The target is a NIPSNAP family protein from an unclassified Microbacterium.

Target sequence: MITCVVTYTVDPVRIEAFEEFAQAWMELVSRHGGIHHGYFLPSEGKSDEALALFTFPSFADYETYRERFGIDPEFIAADRIRDDSGCVIRYERTFMRPLLPDTAL

Starting nanobody, numbered sequentially: QVQLQESGGGLVQAGGSLRLSCAASGTPLSLYTNGWYRQAPGKERELVAGISPGGFTGYADSVKSRFTISRDNAKNTVYLQMNSLKPEDTAVYYCAAKPYDNPKWAYWGQGTQVTVSS

Structure prediction before any mutation:
Amino acid sequence: MITCVVTYTVDPVRIEAFEEFAQAWMELVSRHGGIHHGYFLPSEGKSDEALALFTFPSFADYETYRERFGIDPEFIAADRIRDDSGCVIRYERTFMRPLLPDTAL
Amino acid sequence: QVQLQESGGGLVQAGGSLRLSCAASGTPLSLYTNGWYRQAPGKERELVAGISPGGFTGYADSVKSRFTISRDNAKNTVYLQMNSLKPEDTAVYYCAAKPYDNPKWAYWGQGTQVTVSS
């Protein structure tokens, strides 16, 4: 099992567009072999930092999910929410070994 | 240096068929996500069909079930089979390629005109 950790720098005045992007992307991950643990948005502290975590059974399953990028209409539609609004300034991905509670759902 | 060359465009009657080819040099196309875009006059360029390195295919709703993308690795060529053509399919068609891990389409052909008459 591998967890993708995505750290976003978001534009705070476009946070509502980021939320729309995040809701679409949670659905896409869930339908394409992943388990999404949620997006975490600014509350106290930095106003422009957000986090997302999702887990795949393997790097091979993650690669299969990635093959849809840029050619699957649903993935393209989700990307347009981000790209048309400019809500994401930058992001980083890190892959980590998950240690999750047995009742994680 | 990656180069993409489209062929197979032309004039066709509505309801007809056409097969576009995109031959590549300088790299195996099988290492890339490959796509066909089209652009009609006064409109934005749109993705019509794509094929991933692993063979996953995606289609725009407007061409689904009528168009088929395929790849021949031995010929380093990507095809677009276009059936049941409509006048609204009239456009310049572009072959494109991107690394599967890059959101940007890095390589583009010069385009081939497809004209569908009623």
């Amino acid at each position: 099992m591998i967890t993708c950790v995505v750290t976003y720098t978001v534009d705070p005045v476009r946070i509502e567009a980021f939320e729309e992007f995040a809701q679409a992307w949670m659905e896409l991950v869930s339908r394409h072999g992943g388990i999404h643990h949620g997006y975490f948005l600014p509350s106290e502290g930095k106003s422009d930092e957000a986090l997302a975590l999702f887990t795949f059974p393997s790097f091979a399953d993650y690669e299969t999910y990635r093959e849809r990028f840029g050619i699957d209409p649903e993935f393209i539609a989700a990307d347009r929410i981000r790209d048309d609004s400019g809500c994401v300034i930058r992001y980083e991905r890190t892959f980590m070994r998950p240690l999750l509670p047995d009742t994680a759902l | 240096q990656v180069q993409l060359q489209e062929s197979g465009g032309g004039l066709v009657q509505a309801g007809g068929s056409l097969r576009l080819s995109c031959a590549a040099s300088g790299t195996p196309l099988s290492l890339y996500t490959n796509g066909w875009y089209r652009q009609a006059p006064g409109k934005e360029r749109e993705l019509v069909a794509g094929i991933s390195p692993g063979g996953f295919t995606g289609y725009a709703d407007s061409v689904k079930s009528r168009f088929t993308i395929s790849r021949d690795n031995a010929k380093n060529t990507v095809y677009l089979q276009m059936n049941s053509l409509k006048p609204e399919d009239t456009a310049v068609y572009y072959c494109a390629a991107k690394p599967y891990d890059n959101p940007k389409w890095a390589y583009w052909g010069q385009g081939t005109q497809v004209t569908v008459s009623s």

All structures and outcomes here were computed, not measured, and real binding may differ.

The first step made S52E and P53N in the nanobody's CDR2. Ser52 had packed against the target's Glu67 and hydrogen-bonded to it, while Pro53 only grazed it. Predicted affinity fell sharply, and the starting nanobody remained the working design. The variant had no reliable placement on the target, perhaps because Glu52 put a longer, negative side chain beside another glutamate.

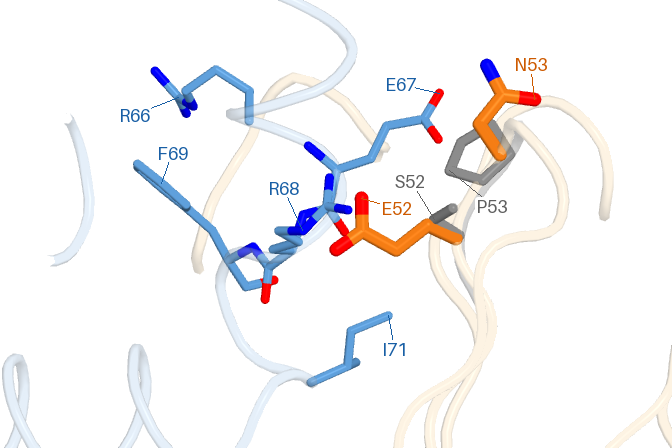
S52E and P53N overlaid on the earlier pose near target Glu67, with old side chains gray, new ones orange and target residues blue. Dashes in these pictures mark polar contacts in a single prediction; the discussion ignores those that don't recur across predictions.

G50F and G54H replaced two CDR2 glycines. Gly50 had brushed the target's Ile71, and Gly54 had made a backbone hydrogen bond to its Glu67. Applied to the working design, the pair strongly disfavored predicted binding. No dependable pose emerged, and either ring may have been too bulky for a space that had held no side chain.

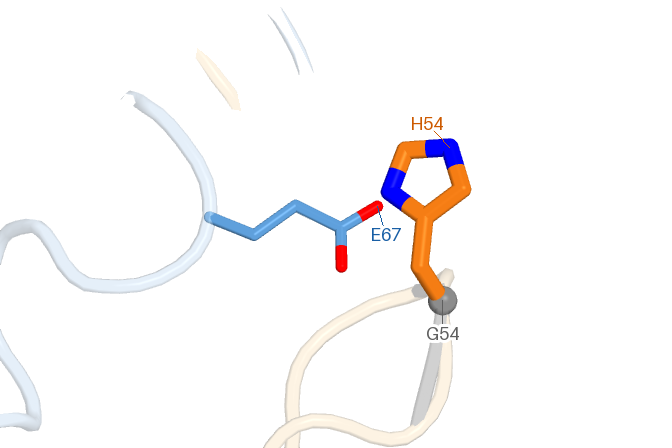
G54H overlaid on the earlier pose beside target Glu67.

S52Y again changed the serine bonded to the target's Glu67, while W105Q removed a CDR3 tryptophan that lay against target Ile71. With these mutations, computed binding came out far weaker than for the working design. The complex could not be placed with confidence. Crowding at position 52 and the loss of a hydrophobic contact were both plausible causes.

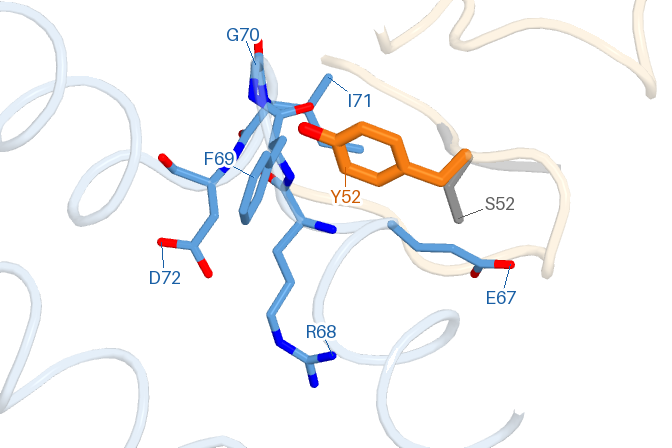
S52Y overlaid on the earlier pose along target residues Glu67 to Asp72.

G55N changed a CDR2 glycine at the fringe of the target's Glu67. Predicted affinity was essentially unchanged, and the mutation was not kept. Asn55 stayed just as peripheral, apparently finding no partner for its amide.

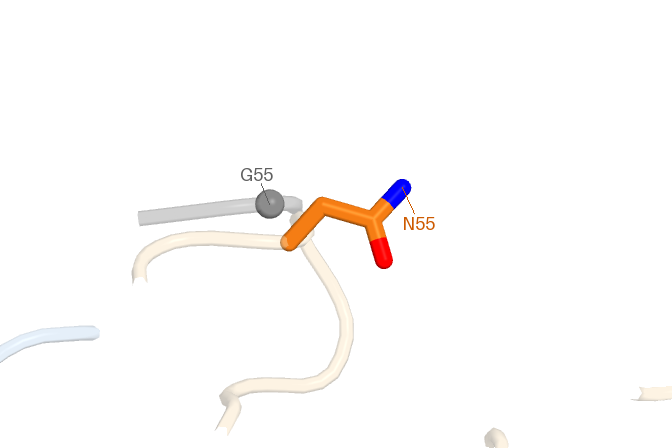
G55N, with no target residue near enough to be drawn.

G50S and S52T slightly enlarged the glycine bordering the target's Ile71 and the serine bonded to its Glu67. Together they heavily disfavored modelled binding, leaving no trustworthy pose. Even a hydroxyl-bearing side chain at 50 or an extra methyl at 52 may have been too much, suggesting a snug fit here.

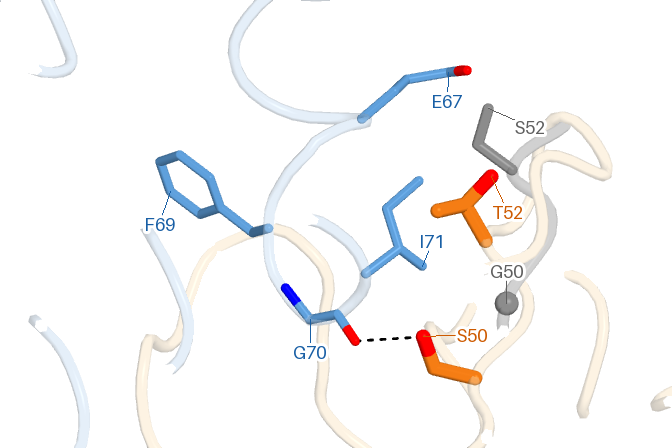
G50S and S52T near target Glu67 and Ile71.

S52A removed the hydroxyl bonded to the target's Glu67, and F56Y added one to a CDR2 ring resting on target Glu67, Arg68, Ile71 and Asp72. Predicted binding came out stronger, and this variant became the working design. Ala52 still packed on Glu67, while Tyr56 kept the ring's contacts and hydrogen-bonded to Asp72. Both Tyr56 and the binder's Gly55 gained backbone hydrogen bonds to Glu67. The serine's bond was evidently dispensable in this combination, possibly because the loop settled closer.

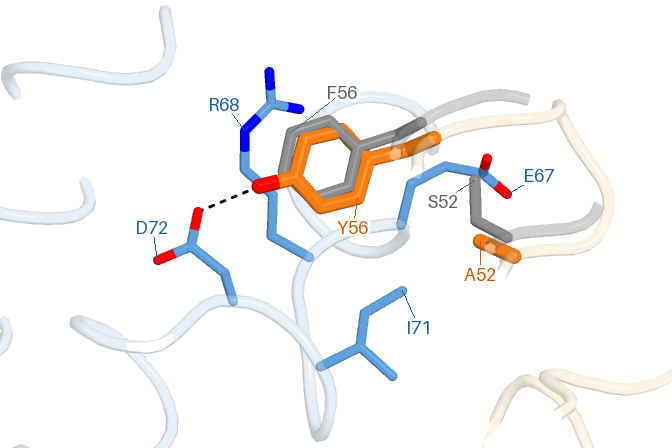
S52A and F56Y with target Glu67, Arg68, Ile71 and Asp72.

N102D and P103F altered CDR3, where Asn102 had no lasting target contact and Pro103 skimmed the target's Tyr91. Expected affinity stayed about the same, so neither was retained. Phe103 packed against Tyr91 and the binder's framework Leu47 reached target Ile76, but Asp102 found no partner. The added packing brought no evident benefit in this setting.

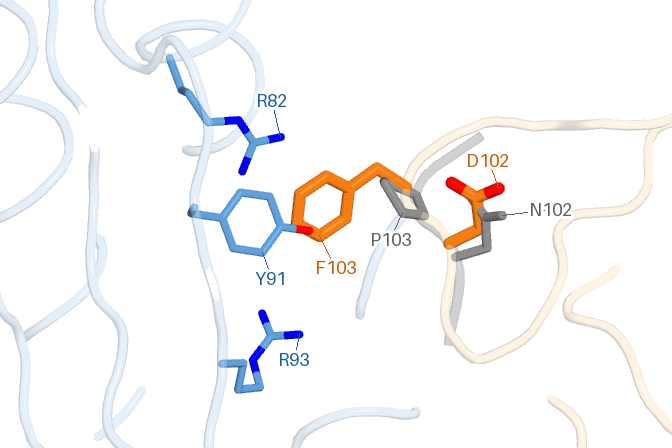
N102D and P103F near target Arg82, Tyr91 and Arg93.

P99D and Y100P moved a proline one place along CDR3. Pro99 had made no consistent target contact, whereas Tyr100 had hydrogen-bonded to the target's Glu63 and packed against both it and Arg66. Applied to the working design, the pair favored predicted binding and was carried forward. Asp99 stayed out of contact, and Pro100 kept only Arg66. However, the binder's Asp101 now packed on Arg66 and made a backbone hydrogen bond to target Arg93. The loop had probably reshaped, presenting an existing acid to a basic patch.

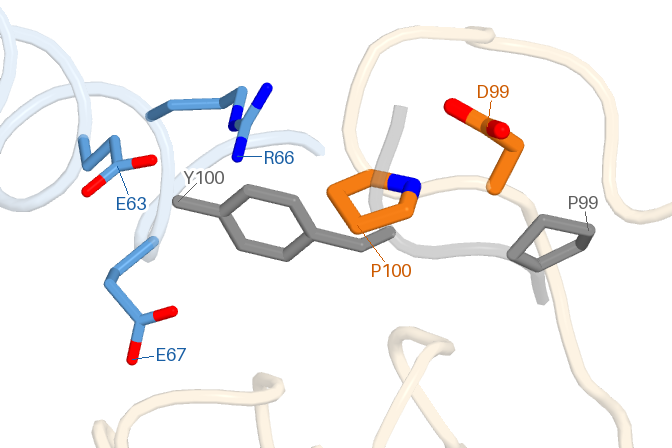
P99D and Y100P with target Glu63, Arg66 and Glu67.

G55V changed a glycine backbone-bonded to the target's Glu67. D101E lengthened the aspartate, which also formed salt bridges with target Arg66 and Arg93 and a hydrogen bond to Tyr62. With both, computed binding came out much weaker than for the working design. Only the Tyr62 bond disappeared, which hardly explained so large a drop. Valine may have strained a turn that accepted glycine or asparagine, or glutamate may have been too long.

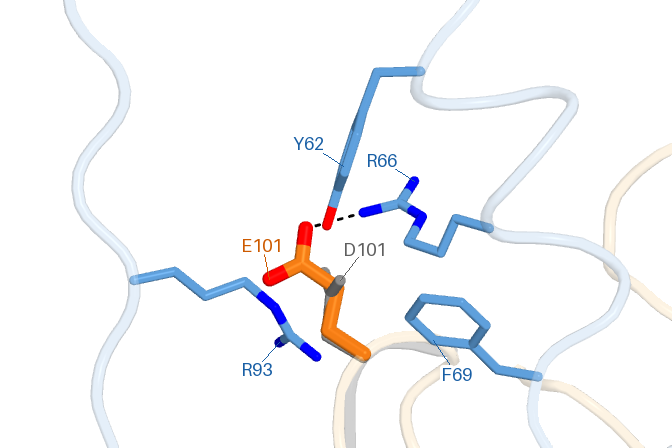
D101E among target Tyr62, Arg66, Phe69 and Arg93.

N102D returned, again replacing an uninvolved asparagine, now with W105F, which shrank the ring lying on the target's Ile71. Predicted affinity improved, and both mutations joined the working design. Asp102 formed a salt bridge with target Arg82 and both packed against and hydrogen-bonded to Tyr91, while Phe105 had no stable contact. The binder's Pro103 reached target Phe69 and Gly70, and its Lys104 reached Asp83, although Asp101 lost its Arg66 packing and Arg93 salt bridge. CDR3 seemed to have shifted as a whole, so neither mutation could take sole credit.

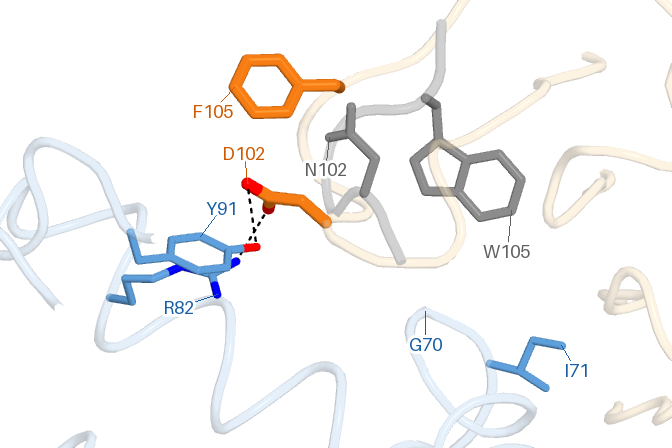
N102D and W105F with target Gly70, Ile71, Arg82 and Tyr91.

Y56R replaced the tyrosine spanning the target's Glu67, Arg68, Ile71 and Asp72, and G58S changed a CDR2 glycine just touching Ile71. The pair disfavored modelled binding and was set aside. Ser58 packed on Ile71 and hydrogen-bonded to its backbone, but the binder's Thr33 lost that residue. Arg56 gave up Ile71 and Asp72 and sat near the like charge of Arg68, a likely source of repulsion.

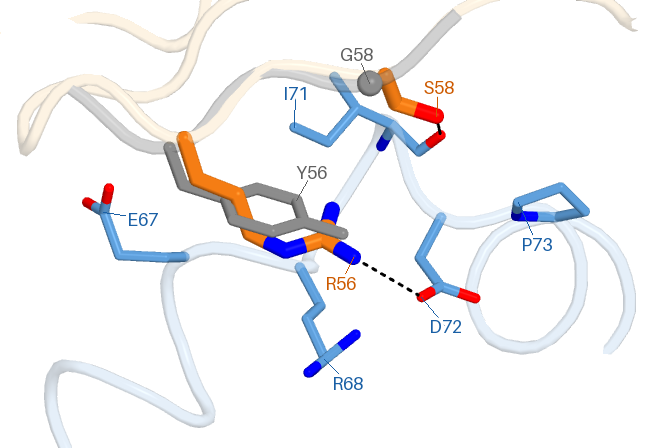
Y56R and G58S with target Glu67, Arg68, Ile71 and Asp72.

Y56V cut back the same broadly packed tyrosine, and D102P removed the acid engaging the target's Arg82 and Tyr91. Predicted binding came out far weaker than for the working design, with no credible pose. Valine presumably could not cover the ring's footprint, while proline offered no charge and may have distorted CDR3.

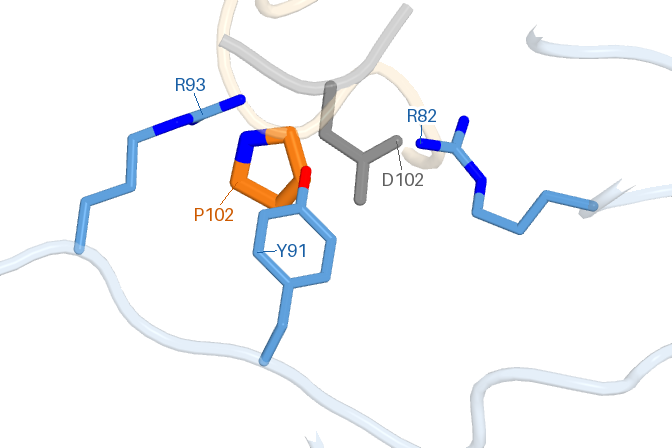
D102P overlaid on the earlier pose near target Arg82, Tyr91 and Arg93.

P103F was then tried alone, on a proline that now rested on the target's Phe69 and Gly70. Computed affinity rose, and the mutation entered the working design. Phe103 nestled among target Trp25, Phe69, Arg82 and Tyr91, a largely aromatic site well suited to a ring. The binder's Lys98 packed on Phe69 and hydrogen-bonded to its backbone, and Asp101 regained its Arg66 packing, though Asp102 lost its contacts. P103F had earlier been part of a neutral pair, so its value probably depended on the intervening CDR3 changes.

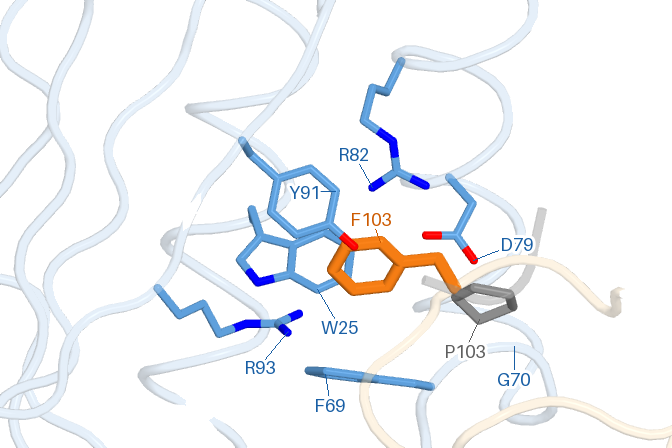
P103F with target Trp25, Phe69, Arg82 and Tyr91.

G58S again changed the glycine at the edge of the target's Ile71, this time with K104L, which replaced a lysine packed on target Asp83. Applied to the working design, they strongly disfavored predicted binding. Ser58 engaged Ile71 as before, but Leu104 made no lasting contact, the binder's Lys98 left target Phe69, and Tyr56 lost its packing on Asp72. Leucine likely suited the acidic neighbor poorly, and serine may have nudged nearby residues out of place.

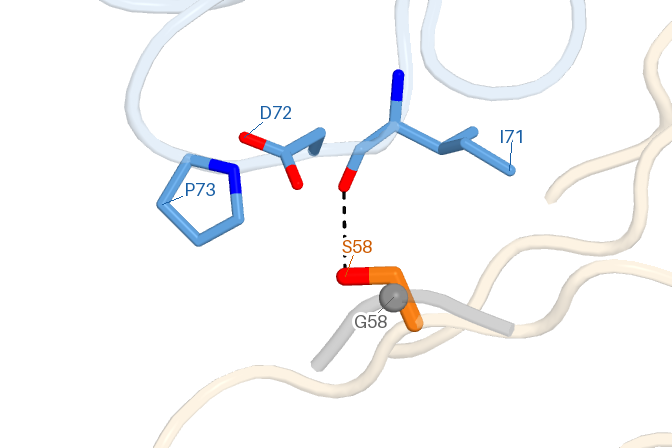
G58S beside target Ile71, Asp72 and Pro73.

Y56D put an acid in place of the ring covering the target's Glu67, Arg68, Ile71 and Asp72. F105Y added a hydroxyl to a ring that had by now settled on target Gly70 and Ile71. Modelled binding came out much weaker than for the working design. Asp56 formed a salt bridge with Arg68 and kept Ile71, but lost Glu67 and Asp72, while Tyr105 fell out of contact. The binder's Gly55 and Lys98 lost their hydrogen bonds as its Thr57 and Pro100 gained others. The new charge pair apparently could not make up for the lost aromatic packing.

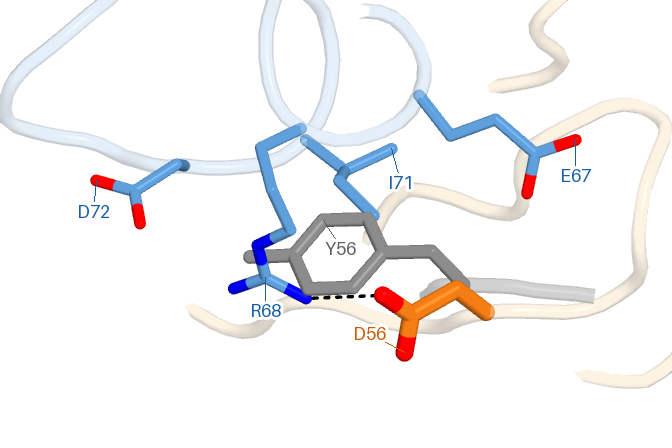
Y56D with target Glu67, Arg68, Ile71 and Asp72.

I51L changed a CDR2 residue in glancing contact with the target's Ile71. D101E lengthened the aspartate that packed and paired with target Arg66 and was backbone-bonded to Arg93. Predicted affinity dropped steeply, and the pair was discarded. Leu51 remained marginal. Glu101 formed salt bridges with both arginines, but lost the Arg66 packing, and its backbone bond moved to target Tyr91. The binder's Lys98 also left target Phe69, and Leu47 left Ile76. Both variants carrying D101E fared badly, hinting that length mattered as well as charge, though the mutation was never tested alone.

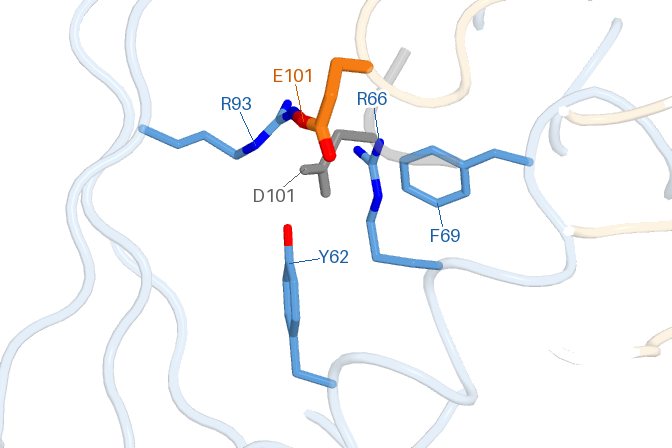
D101E near target Tyr62, Arg66, Phe69 and Arg93.

The best design overall carried S52A, F56Y, P99D, Y100P, N102D, P103F and W105F. It had a confidently modelled interface and was predicted to bind far better than the start.

Final sequence: QVQLQESGGGLVQAGGSLRLSCAASGTPLSLYTNGWYRQAPGKERELVAGIAPGGYTGYADSVKSRFTISRDNAKNTVYLQMNSLKPEDTAVYYCAAKDPDDFKFAYWGQGTQVTVSS

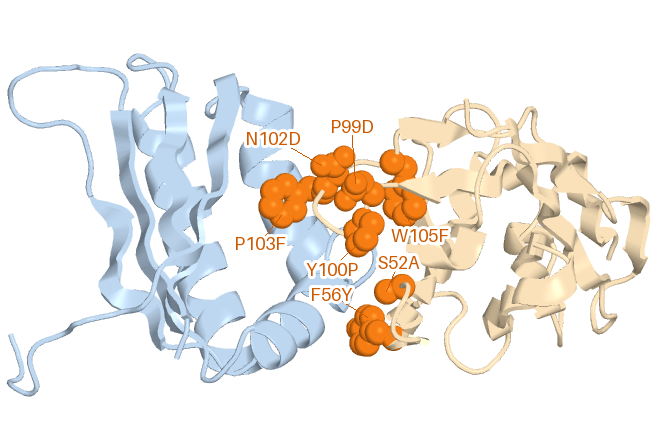
The whole final complex, with the target pale blue, the binder pale orange and the changed side chains as orange spheres.

The predictions favored a binder that hugged the target's stretch from Arg66 to Asp72. In CDR2, that meant small residues at 50, 52 and 54, backbone hydrogen bonds to Glu67, and tyrosine at 56 to combine broad packing with a bond to Asp72. The binder's Thr33, Leu47 and Phe105 helped cover target Ile71, and its framework Glu44 paired with target Arg80. In CDR3, the predictions favored Pro100 and the short acid Asp101 at the target's Arg66, phenylalanine at 103 in the site around Trp25, Phe69 and Tyr91, and lysines at 98 and 104 against Phe69 and Asp83.

They disfavored variants that enlarged positions 50, 52, 54 or 58, removed the ring at 56, lengthened the acid at 101 or put a more polar residue at 105, although all of these were tested in pairs. A new salt bridge or hydrogen bond did not ensure a predicted gain when the surrounding packing was lost.